A cysteine, set in a strand of the target beside an isoleucine, marks the site on nitrilase considered here, a surface of strands and loops addressed by a 63-residue minibinder. All structures and changes in binding are computed, and none has been confirmed by measurement.

Target sequence: MYLGEGDGSTLTVVDTPYGKMGSLICWENYMPLARTALYAKGVKLYIAPTADSREEWQATMKHIALEGRCFVIGCNQYVEKNMYPTDLNYYKELDAEPEIMCPGGSCIVDPFGKYVAGPIFNKEEMLIADLDLEKIVLSRLDFDSEGHYSRPDVFELIVHE

Starting binder: MSLKFSRQLIAIRPNGGDDPVPVSNSLDVDDDGDVSVTVTFPIDDEEISITFSPDGVTVERRR

Predicted complex (target, then binder):
Amino acid sequence: MYLGEGDGSTLTVVDTPYGKMGSLICWENYMPLARTALYAKGVKLYIAPTADSREEWQATMKHIALEGRCFVIGCNQYVEKNMYPTDLNYYKELDAEPEIMCPGGSCIVDPFGKYVAGPIFNKEEMLIADLDLEKIVLSRLDFDSEGHYSRPDVFELIVHE
Amino acid sequence: MSLKFSRQLIAIRPNGGDDPVPVSNSLDVDDDGDVSVTVTFPIDDEEISITFSPDGVTVERRR
Repeated sequence: MYLGEGDGSTLTVVDTPYGKMGSLICWENYMPLARTALYAKGVKLYIAPTADSREEWQATMKHIALEGRCFVIGCNQYVEKNMYPTDLNYYKELDAEPEIMCPGGSCIVDPFGKYVAGPIFNKEEMLIADLDLEKIVLSRLDFDSEGHYSRPDVFELIVHE
Repeated sequence: MSLKFSRQLIAIRPNGGDDPVPVSNSLDVDDDGDVSVTVTFPIDDEEISITFSPDGVTVERRR
């Protein structure tokens, strides 16, 4: 789940026809140095999967999009009680749970911090969004964490494996 | 409680392409709360799957 149990080899971005794609999982997204490692590797499509359904997670999604000047795709778990098998053992264990157990929050945020889809709460849904990838270049004209403002004369990030 | 699937599905169309690329169709959360996601898209006549998980990143190709 978090870097304390692994090493820096999990901070990998992958080339795709749509640009570099990377992901931090759940609570890893709160680690500024982990995010910076992905930015330094040139991530353009940042996938943020989580089971965290709190609305506060949305602030993190927008922050990452602004900080990294990348598209952020927040993939939140949505679960209703009725999605479990109707096996009596499972259903009895669920008696104390609300009907909506994980309310979601899935979204897509552009490099300017604007939602292009979602957030969606309290329902099952398919989100389909057009991503104008030129927004990445445009958004980096005023701030680029790996360009004009990186200050490699002051800061060095070391990722151990 | 073991849950394997999210019912909020996400697809993207980079630069307005004709076919959406599914992103969250295989979001998985195990019993320990460890989350992973697989992104699958076509390249030519192959299907590429990229899995992001706490254990690392895996890329698979299928014809």

The binder's first strand pairs with the target backbone from Leu127 to Leu131, while its other strands cover a largely nonpolar surface. Each variant is compared with the working design, the best so far, which is initially the starting binder. Replacements always refer to the binder.

Arg7Ile + Ile10His leaves a weaker predicted binder, with no reliable pose. Loop residue Arg7 had formed a salt bridge with the target's Glu124, and Ile10, in the first strand, had rested against its Ile73, Cys75 and Ile108. Losing the charge or placing a polar ring among nonpolar groups could each be responsible.

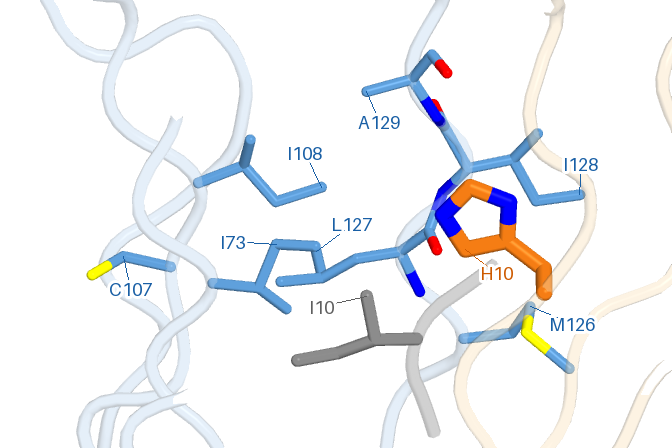
Ile10His, overlaid on the earlier pose near target Ile73, Ile108 and Leu127, with the old side chain gray, the new one orange and target residues blue. In every panel, a dashed line is a polar contact in that particular model; only those that persist from model to model count as bonds in the text.

Gln8Asn + Asn15Leu is expected to weaken the interaction. Loop residue Gln8 hydrogen-bonds to the target's Gly105, Ser106, Ile120 and Lys123, whereas the shorter Asn8 finds no lasting partner. Leu15 also gives up the hydrogen bonds of Asn15 to target Leu131 and Leu133.

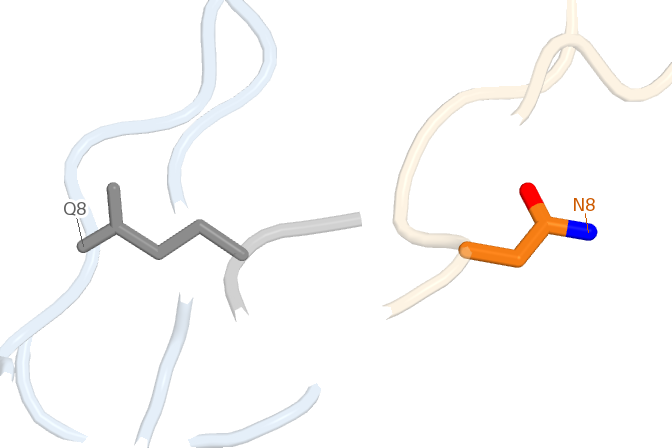
Gln8Asn, with the old binder overlaid on the new pose and no target residue near enough to draw.

The model indicates that Phe5Leu + Ile12Arg greatly weakens the interface, and it yields no dependable pose. Phe5 only grazes the target, but Ile12, in the first strand, lies against target Ile73 and Leu131. A charge in that nonpolar setting is the likelier cause.

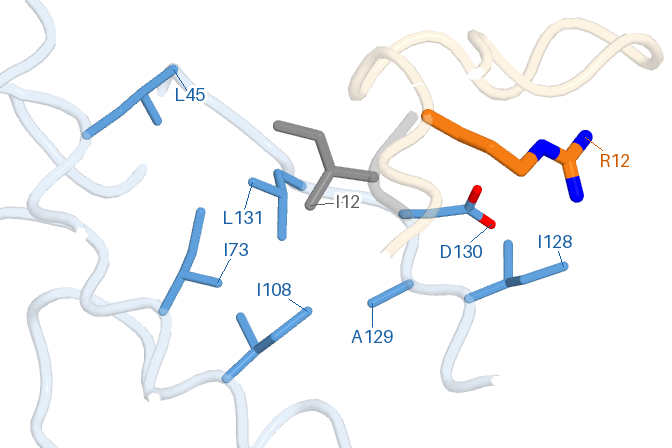
Ile12Arg, overlaid on the earlier pose near target Leu45, Ile73 and Leu131.

Judged against the working design, Leu3Arg + Ile43Phe confers improved predicted binding. Near the N-terminus, Arg3 loses the contact of Leu3 with target Tyr84 and gains no steady substitute. In the third strand, Phe43 meets target Pro17 as Ile43 did. Aromatic rings often suit proline, but the contacts do not explain the gain. Both replacements are carried forward.

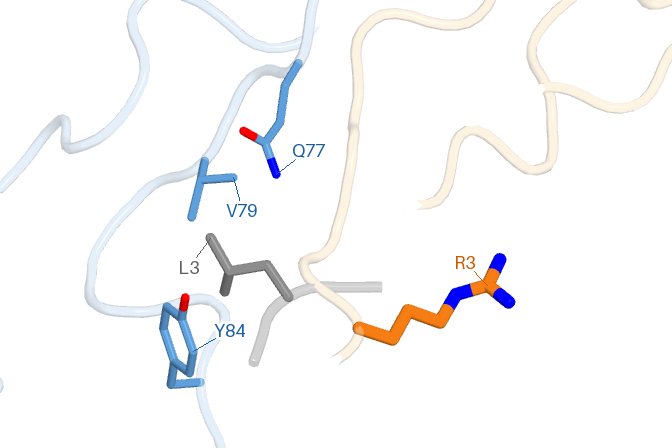
Leu3Arg, with target Gln77, Val79 and Tyr84.

The computed outcome of Ala11Tyr + Ser53Leu is no real change in binding. Tyr11 retains the strand pairing and adds side-chain contact with target Met126 and Ile128, while loop position 53 still only brushes target Ile25. Neighbouring Ile10 exchanges some partners, which may offset the added contact. Neither replacement is kept.

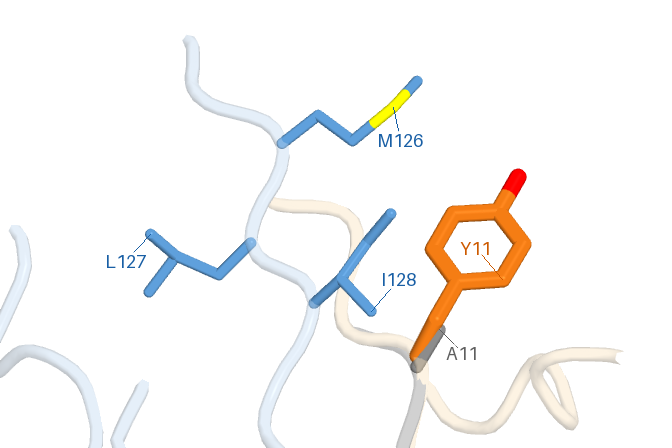
Ala11Tyr, with target Met126, Leu127 and Ile128.

With Phe5Ile + Leu9Pro, predicted binding holds steady. Ile5 adds target Tyr84 to the existing contact with Met83. Pro9, lacking an amide hydrogen, loses the backbone bond to target Glu125 but keeps that to Leu127. The pose shifts, and Arg3 gains a salt bridge to target Asp87 as Arg7 loses its own. The working design is unchanged.

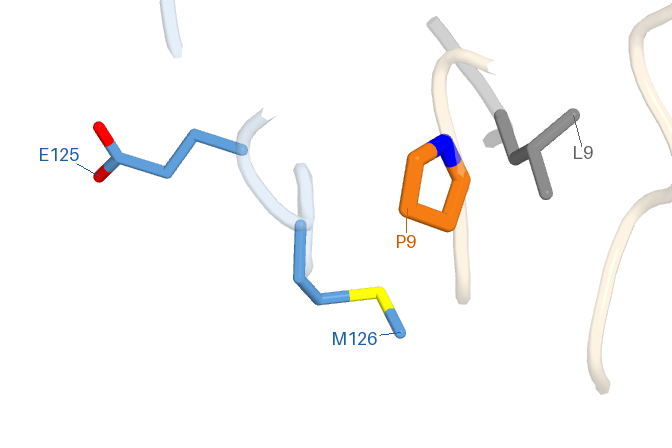
Leu9Pro, with target Glu125 and Met126.

Gly56Ala + Arg61Tyr leaves a much weaker binder in the prediction. Tyr61, in the last strand, reaches target Val14, but the binder shifts and its Val23, Val35 and Val37 lose contacts with target Ile47 and Pro49. Gly56 hardly meets the target, so its value may lie in allowing a tight turn.

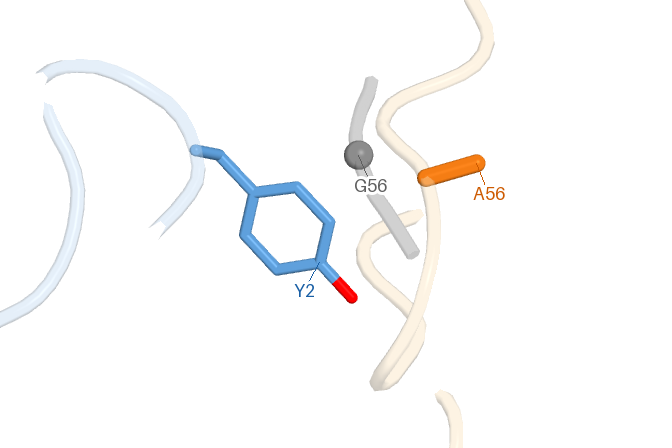
Gly56Ala, with the old binder overlaid on the new pose near target Tyr2.

Ile12Leu + Gly56Leu is predicted to weaken the interaction. Leu12 keeps target Leu131 but loses Ile73, as does the binder's Ile10, and Leu56 merely skims target Ile25. The pose again shifts. Either the altered branching at position 12 or the loss of glycine could account for this.

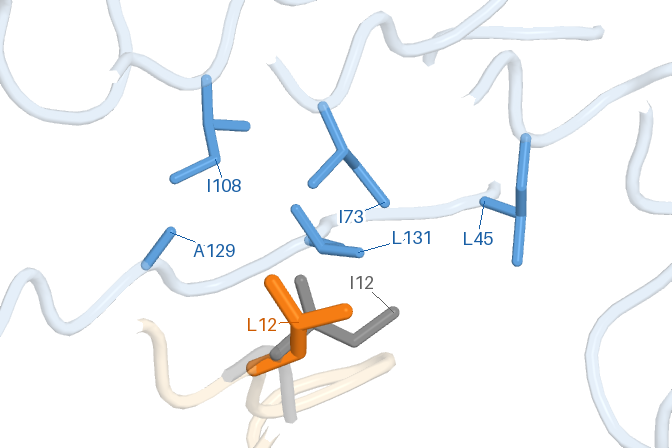
Ile12Leu, with target Ile73, Ile108 and Leu131.

According to the model, Pro14Lys + Leu27Met weakens the interface. Lys14, ending the first strand, keeps target Tyr18 and Leu133 and adds a hydrogen bond to the Pro17 backbone, while Met27, in the second strand, reaches target Pro49. However, the binder's Ile10, Ile12 and Val23 each lose nonpolar contact, suggesting a poorer overall fit.

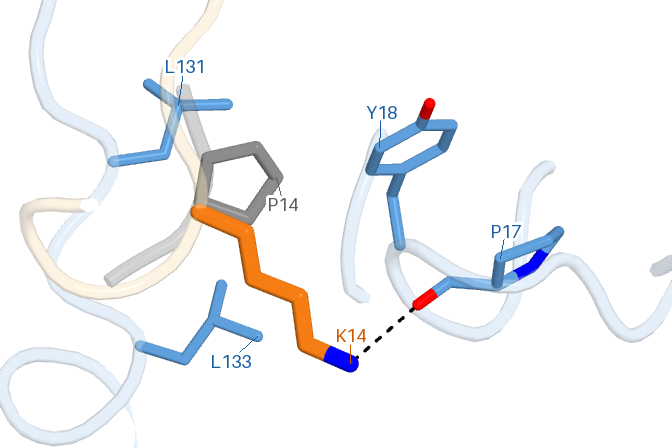
Pro14Lys, with target Pro17, Tyr18 and Leu133.

Relative to the working design, Val35His + Asp55Glu confers no appreciable change in predicted binding. In the third strand, His35 keeps target Ile25 and trades Pro49 for Thr50 and Ala51. Loop position 55 stays marginal to target Thr10. Both positions appear tolerant, and the variant is set aside.

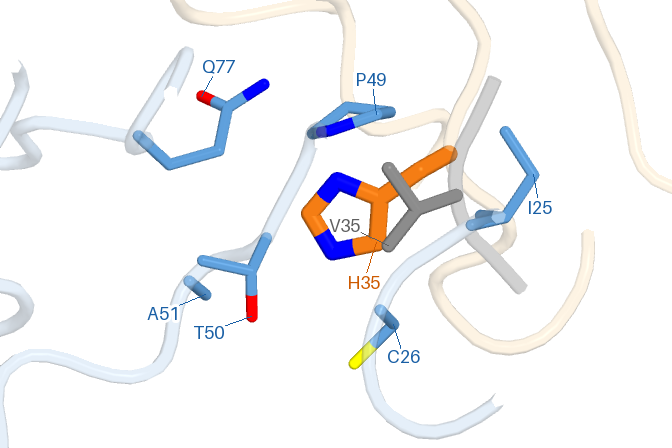
Val35His, with target Ile25, Pro49, Thr50 and Ala51.

The modelled outcome of Arg7Asn + Ile50Ser is a loss of binding. Asn7 hydrogen-bonds to target Gln77 and Tyr78 but cannot form the salt bridge with Glu124. In the fourth strand, the small, polar Ser50 gives up the contact of Ile50 with target Val14. The pose shifts, and either loss may contribute.

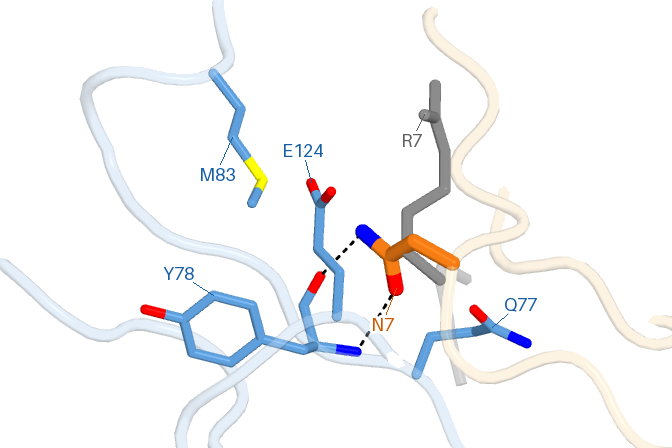
Arg7Asn, with target Gln77, Tyr78, Met83 and Glu124.

With Leu9Pro + Ala11Met, predicted binding improves. Pro9 again keeps target Met126 and the backbone bond to Leu127, and Met11 extends over Met126 and Ile128 without disturbing the strand pairing. Tyr11 reached the same residues without a net gain, so methionine's flexibility or its combination with proline may matter. This variant becomes the working design.

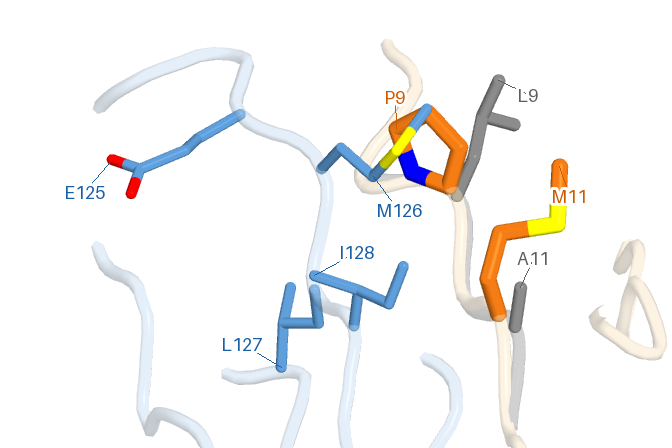
Leu9Pro + Ala11Met, with target Glu125, Met126, Leu127 and Ile128.

Gln8Asn + Phe52Tyr leaves a far weaker predicted binder. Asn8 bonds to the target backbone at Lys123 and Glu125 but misses Gly105, Ser106 and Ile120. Tyr52, in the fourth strand, loses target Met21. Both variants containing Asn8 fare worse, suggesting that glutamine's reach matters, although neither isolates it.

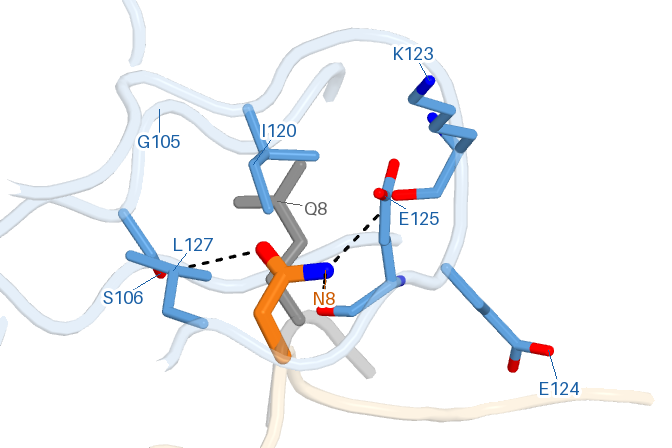
Gln8Asn, with target Gly105, Ser106, Ile120, Lys123 and Glu125.

Phe5Tyr + Arg7Ser is expected to weaken the interaction. Tyr5 leaves the nonpolar contacts of Phe5 with target Val79 and Tyr84 for Gln77, and Ser7 meets target Cys75. Arg7 is only loosely engaged in this model of the working design, so a lost salt bridge is not a sufficient explanation.

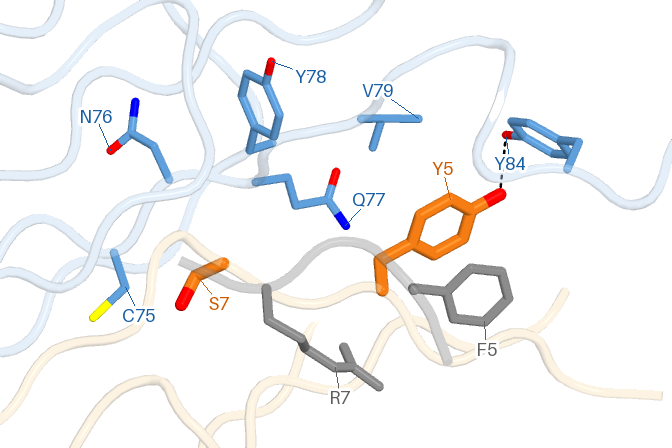
Phe5Tyr + Arg7Ser, with the old binder overlaid on the new pose near target Cys75, Gln77, Val79 and Tyr84.

The model suggests that Asn25Asp + Val29Ala leaves the interface about as strong. In the second strand, Asp25 loses the hydrogen bonds of Asn25 to target Cys75 and Gln77, while loop position 29 is peripheral before and after. Those bonds apparently contribute little, and the working design stands.

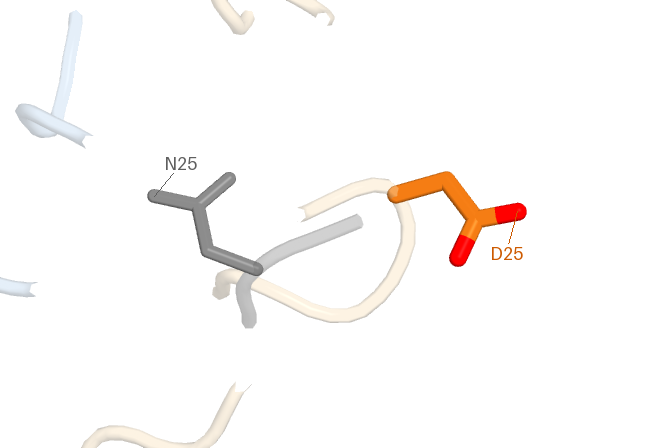
Asn25Asp, with the old binder overlaid on the new pose and no target residue within drawing range.

Compared with the working design, Phe5Ile + Pro54Ala confers improved predicted binding. Ile5 keeps target Val79 and Tyr84, while loop residue Ala54 lacks the contact of Pro54 with target Tyr2. Elsewhere, the binder's Ser26 gains a backbone hydrogen bond to target Gln77, and its Val29 reaches target Pro85. The benefit may therefore be indirect. Both replacements are retained.

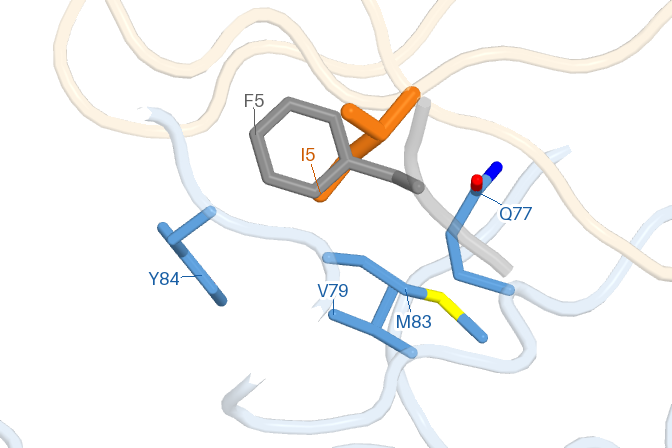
Phe5Ile, with target Gln77, Val79, Met83 and Tyr84.

The predicted outcome of Met11Ala + Thr40Arg is a loss of binding. Ala11 preserves the strand pairing but no longer covers target Met126 and Ile128, and the salt bridge from Arg3 to target Asp87 also disappears. Position 40, in the third strand, has no stable target contact either way. This points to Met11, although an indirect effect of Arg40 is not excluded.

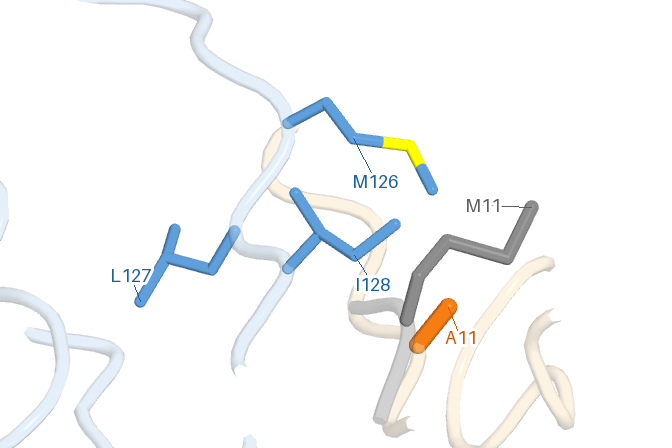
Met11Ala, with target Met126, Leu127 and Ile128.

The best design overall carries Leu3Arg + Phe5Ile + Leu9Pro + Ala11Met + Ile43Phe + Pro54Ala. It is predicted to bind far better than the starting binder, with a confidently modelled interface.

Final binder: MSRKISRQPIMIRPNGGDDPVPVSNSLDVDDDGDVSVTVTFPFDDEEISITFSADGVTVERRR

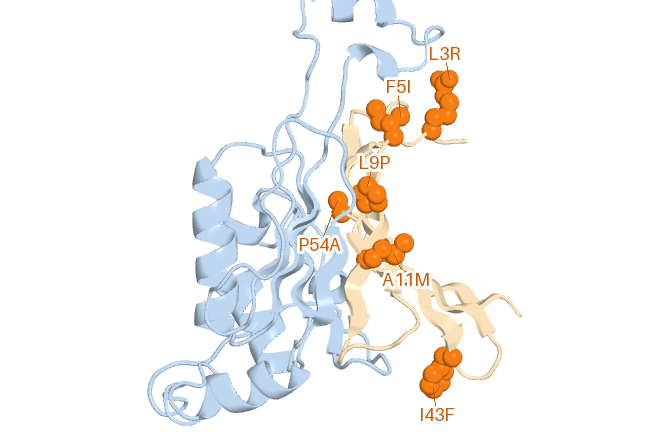
The final complex, with the target pale blue, the binder pale orange and side chains that differ from the start shown as orange spheres.

The predictions favor a binder whose residues 9 to 15 pair with the target backbone from Leu127 to Leu131. Along this stretch they favor isoleucine at positions 10 and 12, against target Ile73, Cys75 and Leu131, and methionine at 11, over target Met126 and Ile128, in company with proline at 9. In the preceding loop, they favor glutamine at 8 to reach the target backbone around Ser106 and Ile120, and a nonpolar residue at 5 for target Val79 and Tyr84. Arginines at 3 and 7 can pair with target Asp87 and Glu124, though these bridges vary between models. Nonpolar side chains at binder positions 37, 39, 41, 43, 50 and 52 cover the target around Val14, Pro17, Met21, Ile47 and Pro49.

The predictions disfavor polar or charged residues at 10, 12 and 50, a shorter side chain at 7 or 8, and replacement of Gly56. Because every variant pairs two replacements, these preferences remain inferences.